# Reading a minibinder's interface with a CENP-V/GFA domain-containing protein

Target, a CENP-V/GFA domain-containing protein: MAKGSCMCGQVEYEYTGEPAVTALCHCIDCQKWTGGPYTSNAVVPRTNFKVTKGTPKDYDAVGASGKINKHWFCSNCGSSLYTELEVMPDMTCVKAGGLDGGHASLGNSIGVEFYTKDRVNYLNAVEGAKQETHFG

Starting minibinder, 80 residues: GNSPFSSAEWGSLSEAEQMAIINRLLARLAKEGMSPFRNILKTMLKNEIKKAQERGEAVTDAKVTELFKKLLADFKALMQ

Predicted starting complex, target first:
């Protein structure tokens, strides 16, 4: 069981089981949405995830393929919470920064890095993670 | 290869028999460099099988293999 919330506490959520994969995404949209150099993600089956308090707001980004990446955030404080990608309709991508342990909730294991073409030059690749130039 | 379940419809198989078929297909992922995505693809394949059953389609070994091949090809295309 993992639990998370927005910064103001008005939206709470949880997921069960282990993530199907843990991932960093370096894409420019992730950078703009969070203000950080990347997002950290616990990618979980959508059936294992639920919002337990409040109602997040959504924003649809359209990728180069024309597919929707739905971004869920808190309308009061702006915290980035999770995304639902049209290209992976069975999964929820939980942004680890909102988890109660923060990014440390992913532990030492990152399975994959996406959009490594956008990785900022002051960061190194995570050792052992599969490196993908693009996704989506 | 010859499947031990080749004559049975999906819904008549036990959960263990169903997972054996799925795991045989997922074993191909290591040769494709796709091992990190095994659990994503497992989840997606199980859901595609469920949807096919809900549409009343006959789900055989051949159908499950077809669904897997399409999912794998589509997923690999996302990383092109």
């Amino acid at each position: 069981m993992a639990k998370g919330s927005c910064m103001c506490g008005q939206v709470e959520y949880e997921y069960t089981g282990e993530p199907a994969v843990t991932a960093l995404c370096h894409c420019i949209d992730c950078q703009k949405w969070t203000g950080g150099p990347y997002t950290s993600n616990a990618v979980v089956p959508r059936t294992n995830f639920k919002v337990t308090k409040g109602t997040p707001k959504d924003y649809d980004a359209v990728g180069a393929s024309g597919k929707i990446n739905k971004h869920w955030f808190c309308s009061n404080c702006g915290s980035s919470l999770y995304t639902e990608l049209e290209v992976m309709p069975d999964m929820t991508c939980v942004k680890a920064g909102g988890l109660d342990g923060g990014h440390a909730s992913l532990g030492n294991s990152i399975g994959v890095e996406f959009y490594t073409k956008d990785r900022v030059n002051y960061l190194n690749a995570v050792e052992g993670a599969k490196q993908e130039t693009h996704f989506g | 290869g010859n499947s031990p379940f080749s004559s049975a419809e999906w819904g008549s198989l036990s959960e263990a028999e169903q997972m054996a078929i799925i795991n045989r297909l997922l074993a191909r992922l290591a040769k494709e460099g796709m091992s990190p995505f095994r659990n994503i693809l497992k989840t997606m394949l199980k859901n595609e099988i469920k949807k096919a059953q809900e549409r009343g389609e006959a789900v055989t070994d051949a159908k499950v293999t077809e669904l897997f091949k399409k999912l794998l090809a589509d997923f690999k295309a996302l990383m092109q």

The site combines target strands, bearing Ala20, Val21, Val43, Pro45, Met91, Val112, Phe114, Lys130 and Glu132, with loops that include Ser65, Val87 to Asp90, and His134 to Gly136. The binder faces it with its second and third helices and the loop preceding the second.

All structures and binding changes here are computational predictions, with nothing measured at the bench. Each round makes substitutions in the template, the best design so far, and is judged against it.

## Round 1: I40E

Problem: Binder Ile40, in the second helix, rests against target Val21, Met88 and Met91. What does I40E do?

Solution: The variant underperforms badly in silico and is dropped. It cannot be placed reliably on the target, so its contacts are unknown. Burying a charge among nonpolar side chains is probably too costly.

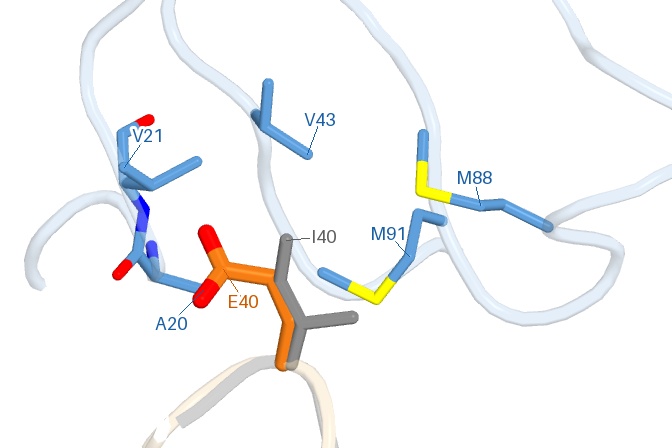
I40E laid onto the earlier design's pose, with the old side chain gray, the new one orange, and target Ala20, Val21, Val43, Met88 and Met91 blue. Throughout, dashed lines are the polar contacts of just the one model drawn; only those that persist from model to model count as bonds in the text.

## Round 2: F37Y

Problem: Phe37, in the binder's loop, touches target Val112, Phe114 and Lys130. How does F37Y fare?

Solution: It is predicted to strengthen binding and enters the template. The ring stays against Val112 and Phe114, trading Lys130 for contact and a hydrogen bond with target Glu132. The hydroxyl seems to add a polar anchor while preserving aromatic packing.

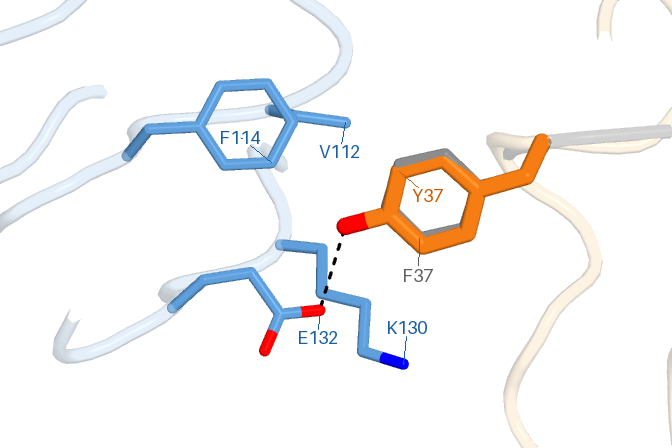
F37Y beside target Val112, Phe114, Lys130 and Glu132.

## Round 3: K51R/M79L

Problem: Binder Lys51, in the second helix, has no stable target contact, while Met79, in the third, meets target Glu132 and Phe135. What follows from K51R/M79L?

Solution: The pair outperforms the template in silico, and both substitutions are kept. Arg51 forms a salt bridge with target Asp90, Leu79 retains methionine's partners, and binder Phe75 leaves target Met88. The bridge may help, as may leucine's less flexible side chain, but their effects cannot be separated.

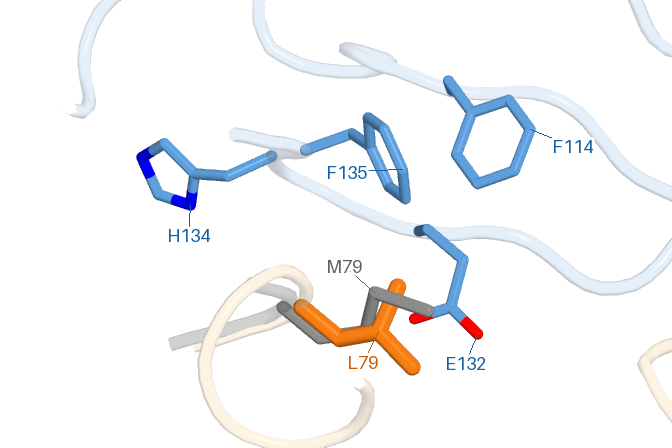
M79L with target Phe114, Glu132, His134 and Phe135.

## Round 4: M34Q/N47R

Problem: Binder loop residue Met34 lacks a steady target partner, and Asn47, in the second helix, touches and hydrogen-bonds to target Asp90. What does M34Q/N47R bring?

Solution: Binding is predicted to weaken greatly, so the template stands. Arg47 touches Asp90 without the hydrogen bond, and Gln34 grazes target Lys130. Binder Gly33 loses its backbone hydrogen bond to Lys130, although binder Tyr37 and Met44 gain contact with target Lys130 and Met88, respectively. A disturbed loop or crowding at position 47 could be responsible.

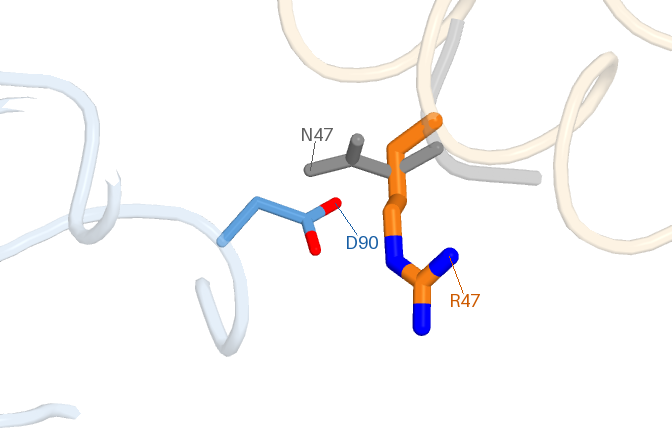
N47R next to target Asp90.

## Round 5: K70E

Problem: Lys70, in the binder's third helix, makes no lasting target contact. What happens with the charge reversal K70E?

Solution: It underperforms by a wide margin in silico and is discarded. The binder shifts and its Phe75 regains target Met88, while Glu70 has no steady partner either. The contacts do not explain the loss.

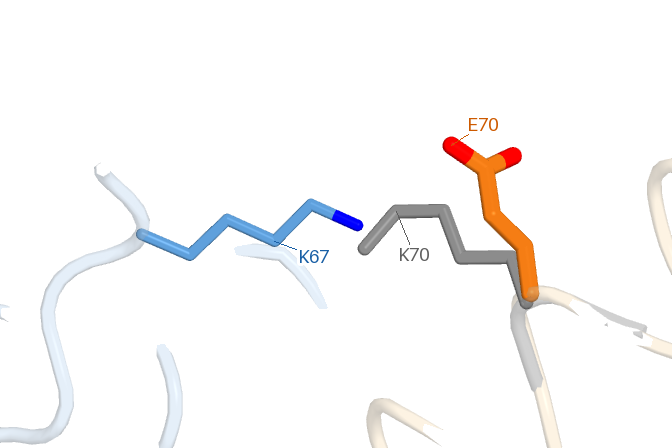
K70E and target Lys67, with the old binder laid onto the new pose.

## Round 6: K69D

Problem: Neighbouring binder Lys69 also lacks a stable target contact. How does K69D compare with the template?

Solution: Predicted binding is essentially unchanged, and Lys69 stays. Asp69 finds no target partner, which suggests that charge at this particular position matters little.

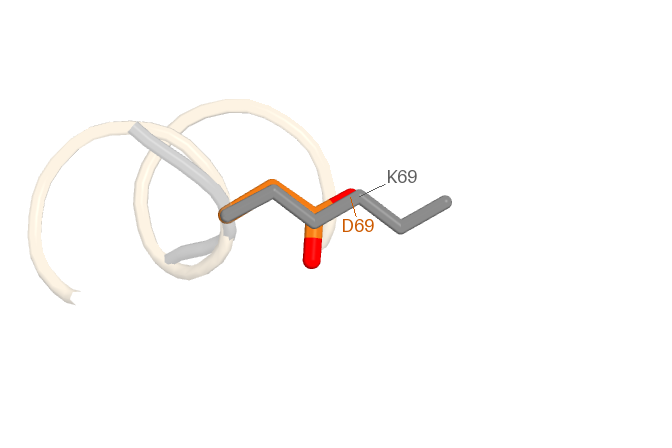
K69D, with no target residue near enough to draw.

## Round 7: M44A

Problem: Met44, in the binder's second helix, only brushes target Val87 and Asp90. What is the effect of M44A?

Solution: It is predicted to weaken binding sharply and is not kept. Ala44 just reaches Val87, the binder changes position, and its Phe75 meets target Met88. Methionine may fill space that supports the docking geometry, despite its sparse direct contacts.

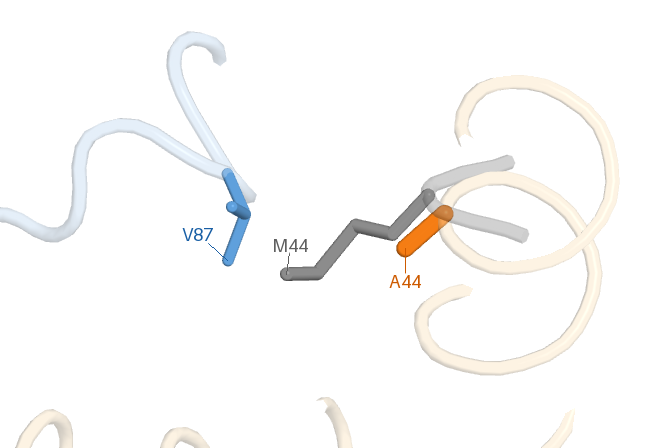
M44A and target Val87, with the old binder laid onto the new pose.

## Round 8: Q80T

Problem: The binder's terminal Gln80 lightly touches target His134. Does Q80T matter?

Solution: The variant ties with the template in silico, so Gln80 remains. Thr80 meets His134 just as faintly, as might be expected at a peripheral position.

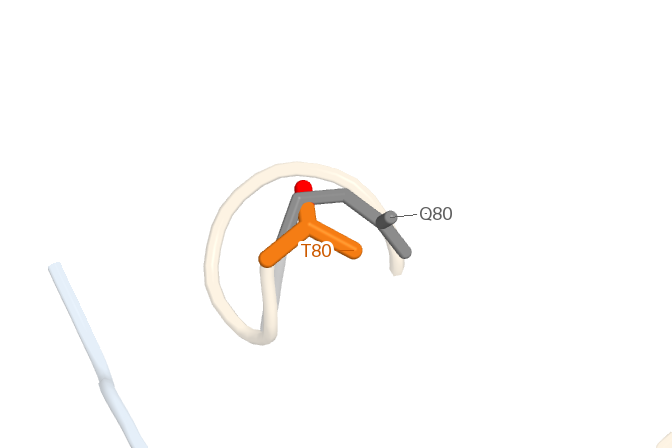
Q80T, with no target residue within drawing distance.

## Round 9: L78A

Problem: Leu78, in the binder's third helix, lies against target Val87, Phe135 and Gly136, and its backbone hydrogen-bonds to that of Gly136. What does L78A change?

Solution: Predicted binding holds level, and the template keeps leucine. Ala78 preserves the hydrogen bond and the Val87 and Phe135 contacts, while binder Met44 picks up target Asp90 and binder Phe75 target Met88. The backbone bond may matter more than side-chain bulk.

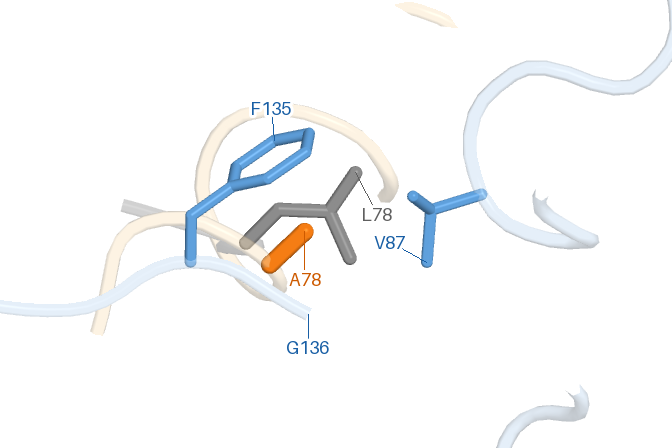
L78A against target Val87, Phe135 and Gly136.

## Round 10: I40L/L78F

Problem: Binder Ile40 contacts target Val21, Met88 and Met91, and binder Leu78 contacts target Val87, Phe135 and Gly136. How does I40L/L78F perform?

Solution: It underperforms in silico and is set aside. Both positions keep their partners, Phe78 also reaches target Ser65, Lys67 and Leu85, and binder Met44 gains target Met88. More contacts need not mean a better fit: altered branching at 40, the large ring at 78, or both may introduce strain.

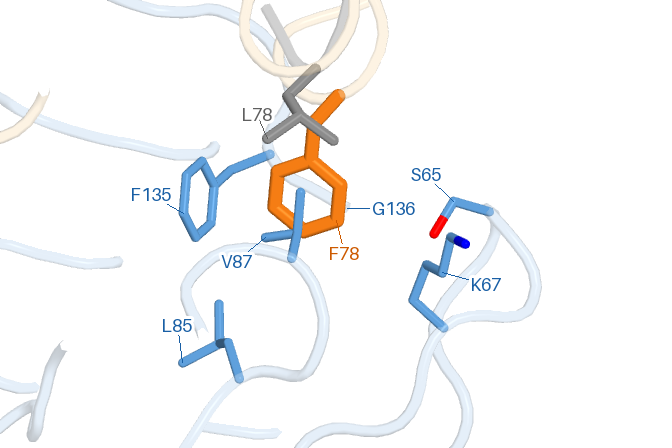
L78F among target Ser65, Lys67, Leu85, Val87, Phe135 and Gly136.

## Round 11: F75Y/Q80M

Problem: Phe75, in the binder's third helix, leans on target Phe135, and binder Gln80 grazes target His134. What comes of F75Y/Q80M?

Solution: Together they are predicted to weaken binding, and neither is kept. Both positions retain their contacts, but binder Ile40 loses target Met88. A hydroxyl may be unwelcome in the nonpolar surroundings of position 75, though Met80 could also contribute.

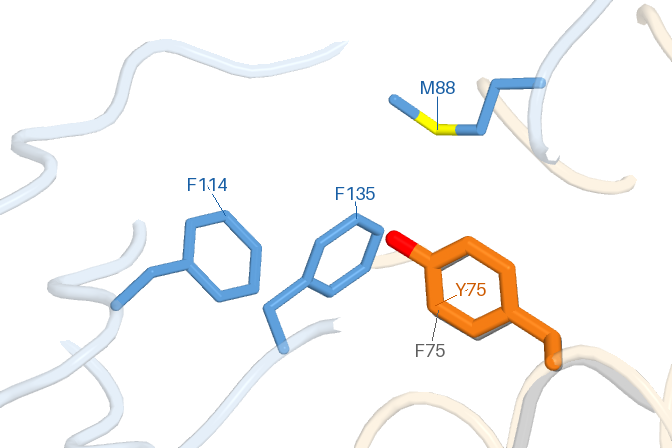
F75Y near target Met88, Phe114 and Phe135.

## Round 12: Y37Q

Problem: Binder Tyr37 sits against target Val112, Phe114 and Glu132, hydrogen-bonding to the last. What does Y37Q do?

Solution: The variant severely underperforms in silico, so tyrosine stays. No dependable bound arrangement emerges. Glutamine can form hydrogen bonds, but it presumably cannot replace the ring's broad nonpolar surface.

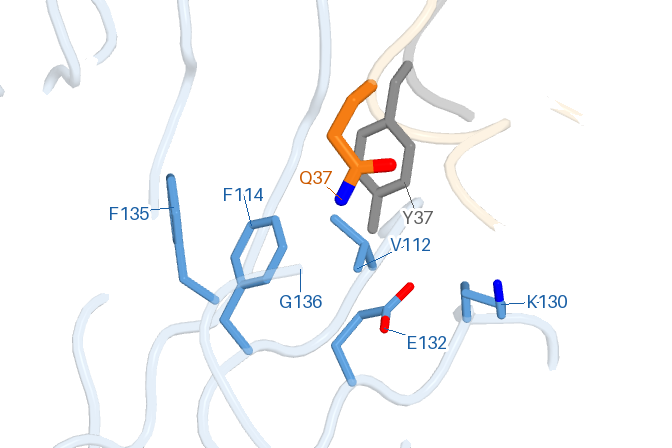
Y37Q with target Val112, Phe114, Lys130, Glu132, Phe135 and Gly136.

## Round 13: L79N

Problem: Binder Leu79 touches target Glu132 and Phe135. How does L79N fare?

Solution: Binding is predicted to weaken, and leucine is retained. Asn79 hydrogen-bonds to Glu132 but loses Phe135, while binder Tyr37 and Phe75 gain target Lys130 and Met88, respectively. The new bond apparently fails to repay the lost hydrophobic packing.

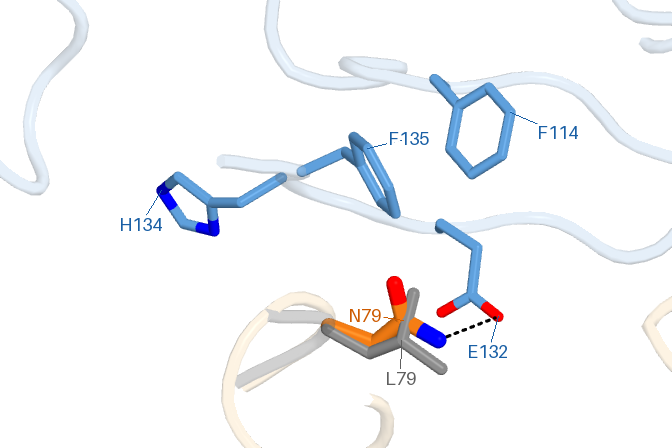
L79N beside target Phe114, Glu132, His134 and Phe135.

## Round 14: L78S

Problem: Binder Leu78 still meets target Val87, Phe135 and Gly136. What happens when L78S makes it small and polar?

Solution: There is little difference in silico, and the template is unchanged. Ser78 loses Phe135 but keeps Val87 and the backbone bond to Gly136. Binder Met44 and Phe75 gain the same contacts as with alanine. Again, leucine's bulk appears dispensable.

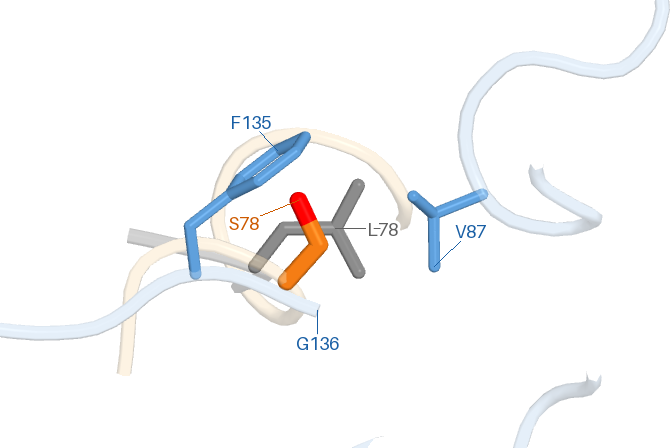
L78S with target Val87, Phe135 and Gly136.

## Round 15: N47G

Problem: Binder Asn47 contacts target Asp90 and hydrogen-bonds to it. What results when N47G removes the side chain?

Solution: This variant outperforms the template in silico and replaces it. Gly47 scarcely reaches Asp90, binder Met44 takes over target Met88 from Ile40, and binder Glu48 comes close to the similarly charged Asp90. These contacts give no clear explanation. Less bulk may let the helix settle better, outweighing the lost bond and any repulsion.

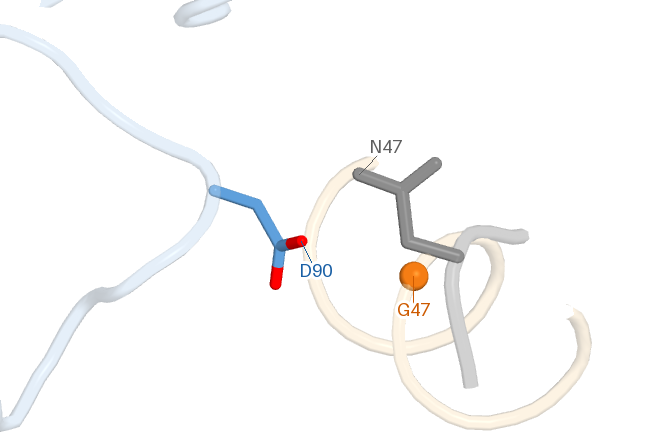
N47G opposite target Asp90.

## Round 16: L78K

Problem: In the new template, binder Leu78 keeps its contacts with target Val87, Phe135 and Gly136. What does L78K do?

Solution: It is predicted to weaken binding and is dropped. Lys78 preserves all three contacts and the backbone bond, and binder Ile40 regains target Met88. Since alanine and serine are tolerated, the cost may come from placing a long, charged side chain beside nonpolar groups and target Lys67.

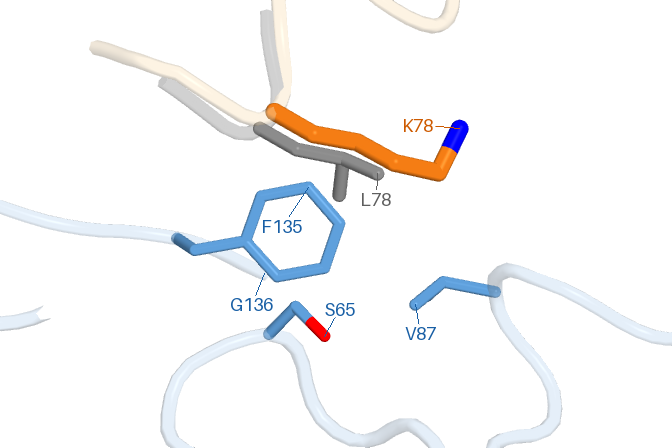
L78K near target Ser65, Val87, Phe135 and Gly136.

## Round 17: T43V

Problem: Thr43, in the binder's second helix, rests on target Pro45 and Met91. How does T43V, swapping a hydroxyl for a methyl, perform?

Solution: It comes out about even in silico, and threonine stays. Val43 keeps both partners, while binder Ile40 loses Met91. The shared branched shape seems more relevant than the hydroxyl.

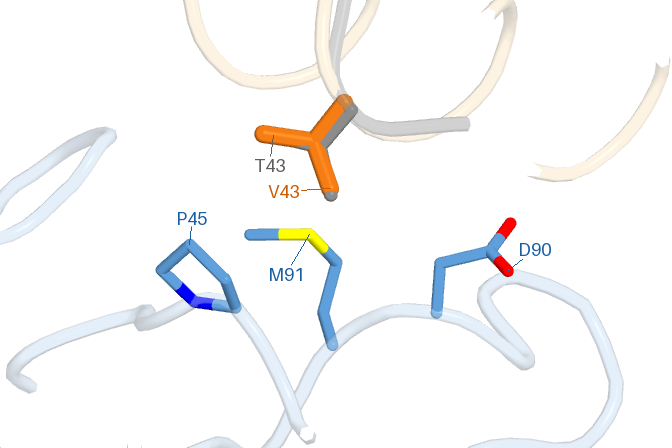
T43V with target Pro45, Asp90 and Met91.

## Round 18: N39I

Problem: Asn39, in the binder's second helix, touches target Ala20. What does N39I bring?

Solution: Predicted binding hardly moves, leaving the template as it is. Ile39 also touches Ala20, and binder Ile40 recovers target Met88. Alanine probably offers too little surface to reward a more hydrophobic neighbour.

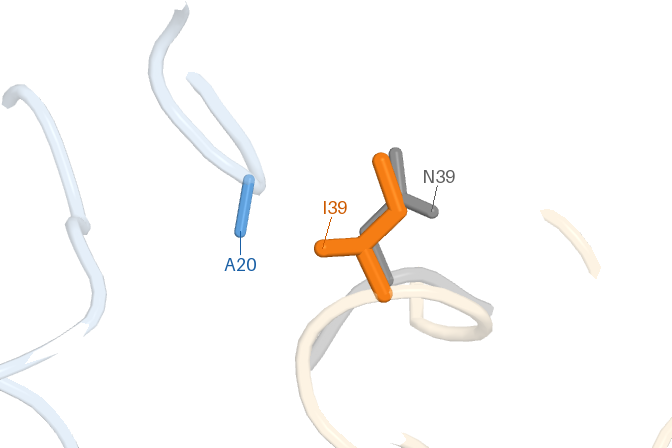
N39I beside target Ala20.

## Round 19: I40V/F75E

Problem: Binder Ile40 now contacts target Val21, Val43 and Met91, and binder Phe75 contacts target Phe135. What follows from I40V/F75E?

Solution: The pair underperforms in silico and is not adopted. Val40 exchanges target Val43 for Ala20, and Glu75 only skims Phe135. Reduced nonpolar packing at either position could account for the decline.

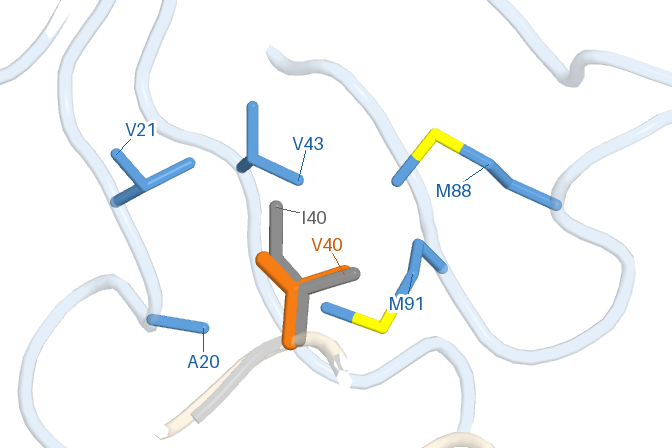
I40V among target Ala20, Val21, Val43, Met88 and Met91.

## The resulting design

The best design carries F37Y/N47G/K51R/M79L. It far outperforms the start in silico, and its interface is predicted with confidence.

Final sequence: GNSPFSSAEWGSLSEAEQMAIINRLLARLAKEGMSPYRNILKTMLKGEIKRAQERGEAVTDAKVTELFKKLLADFKALLQ

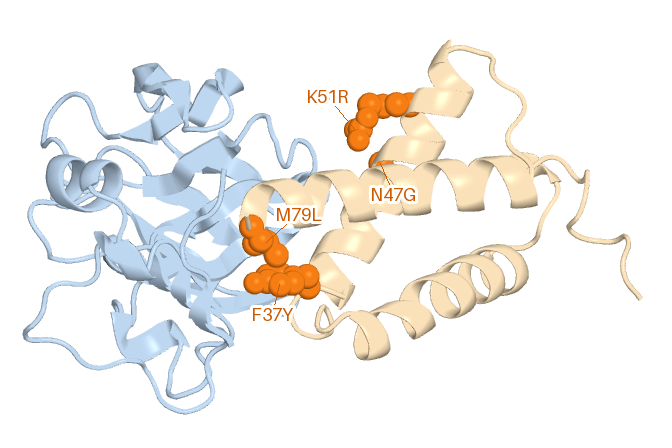
The final complex, with the target pale blue, the binder pale orange, and side chains that differ from the start as orange spheres.

## What this target wants

The predictions favor a hydrophobic centre bordered by polar anchors. Binder position 37 does best with tyrosine, which covers target Val112 and Phe114 and hydrogen-bonds to Glu132. Binder Ile40 suits the patch of target Val21, Val43 and Met91, binder Met44 meets target Met88, and binder Phe75 and Leu79 cover target Phe135.

Opposite target Asp90, the favored binder has glycine at 47 and a salt-bridging arginine at 51, though the arginine's benefit is seen only together with Leu79. Backbone hydrogen bonds link binder Gly33, Leu78 and Gln80 to target Lys130, Gly136 and His134, respectively. Binder positions 39, 43, 69 and 80 tolerate the single substitutions tried, and 78 accepts leucine or a small neutral residue.

In the binder, the predictions argue against glutamate at 40 or 70, lysine at 78, losing the ring at 37, trimming Met44 to alanine, and asparagine at 79. More polar residues at 75 and extra bulk at 47 or 78 also look unfavorable, but that evidence rests mainly on paired substitutions.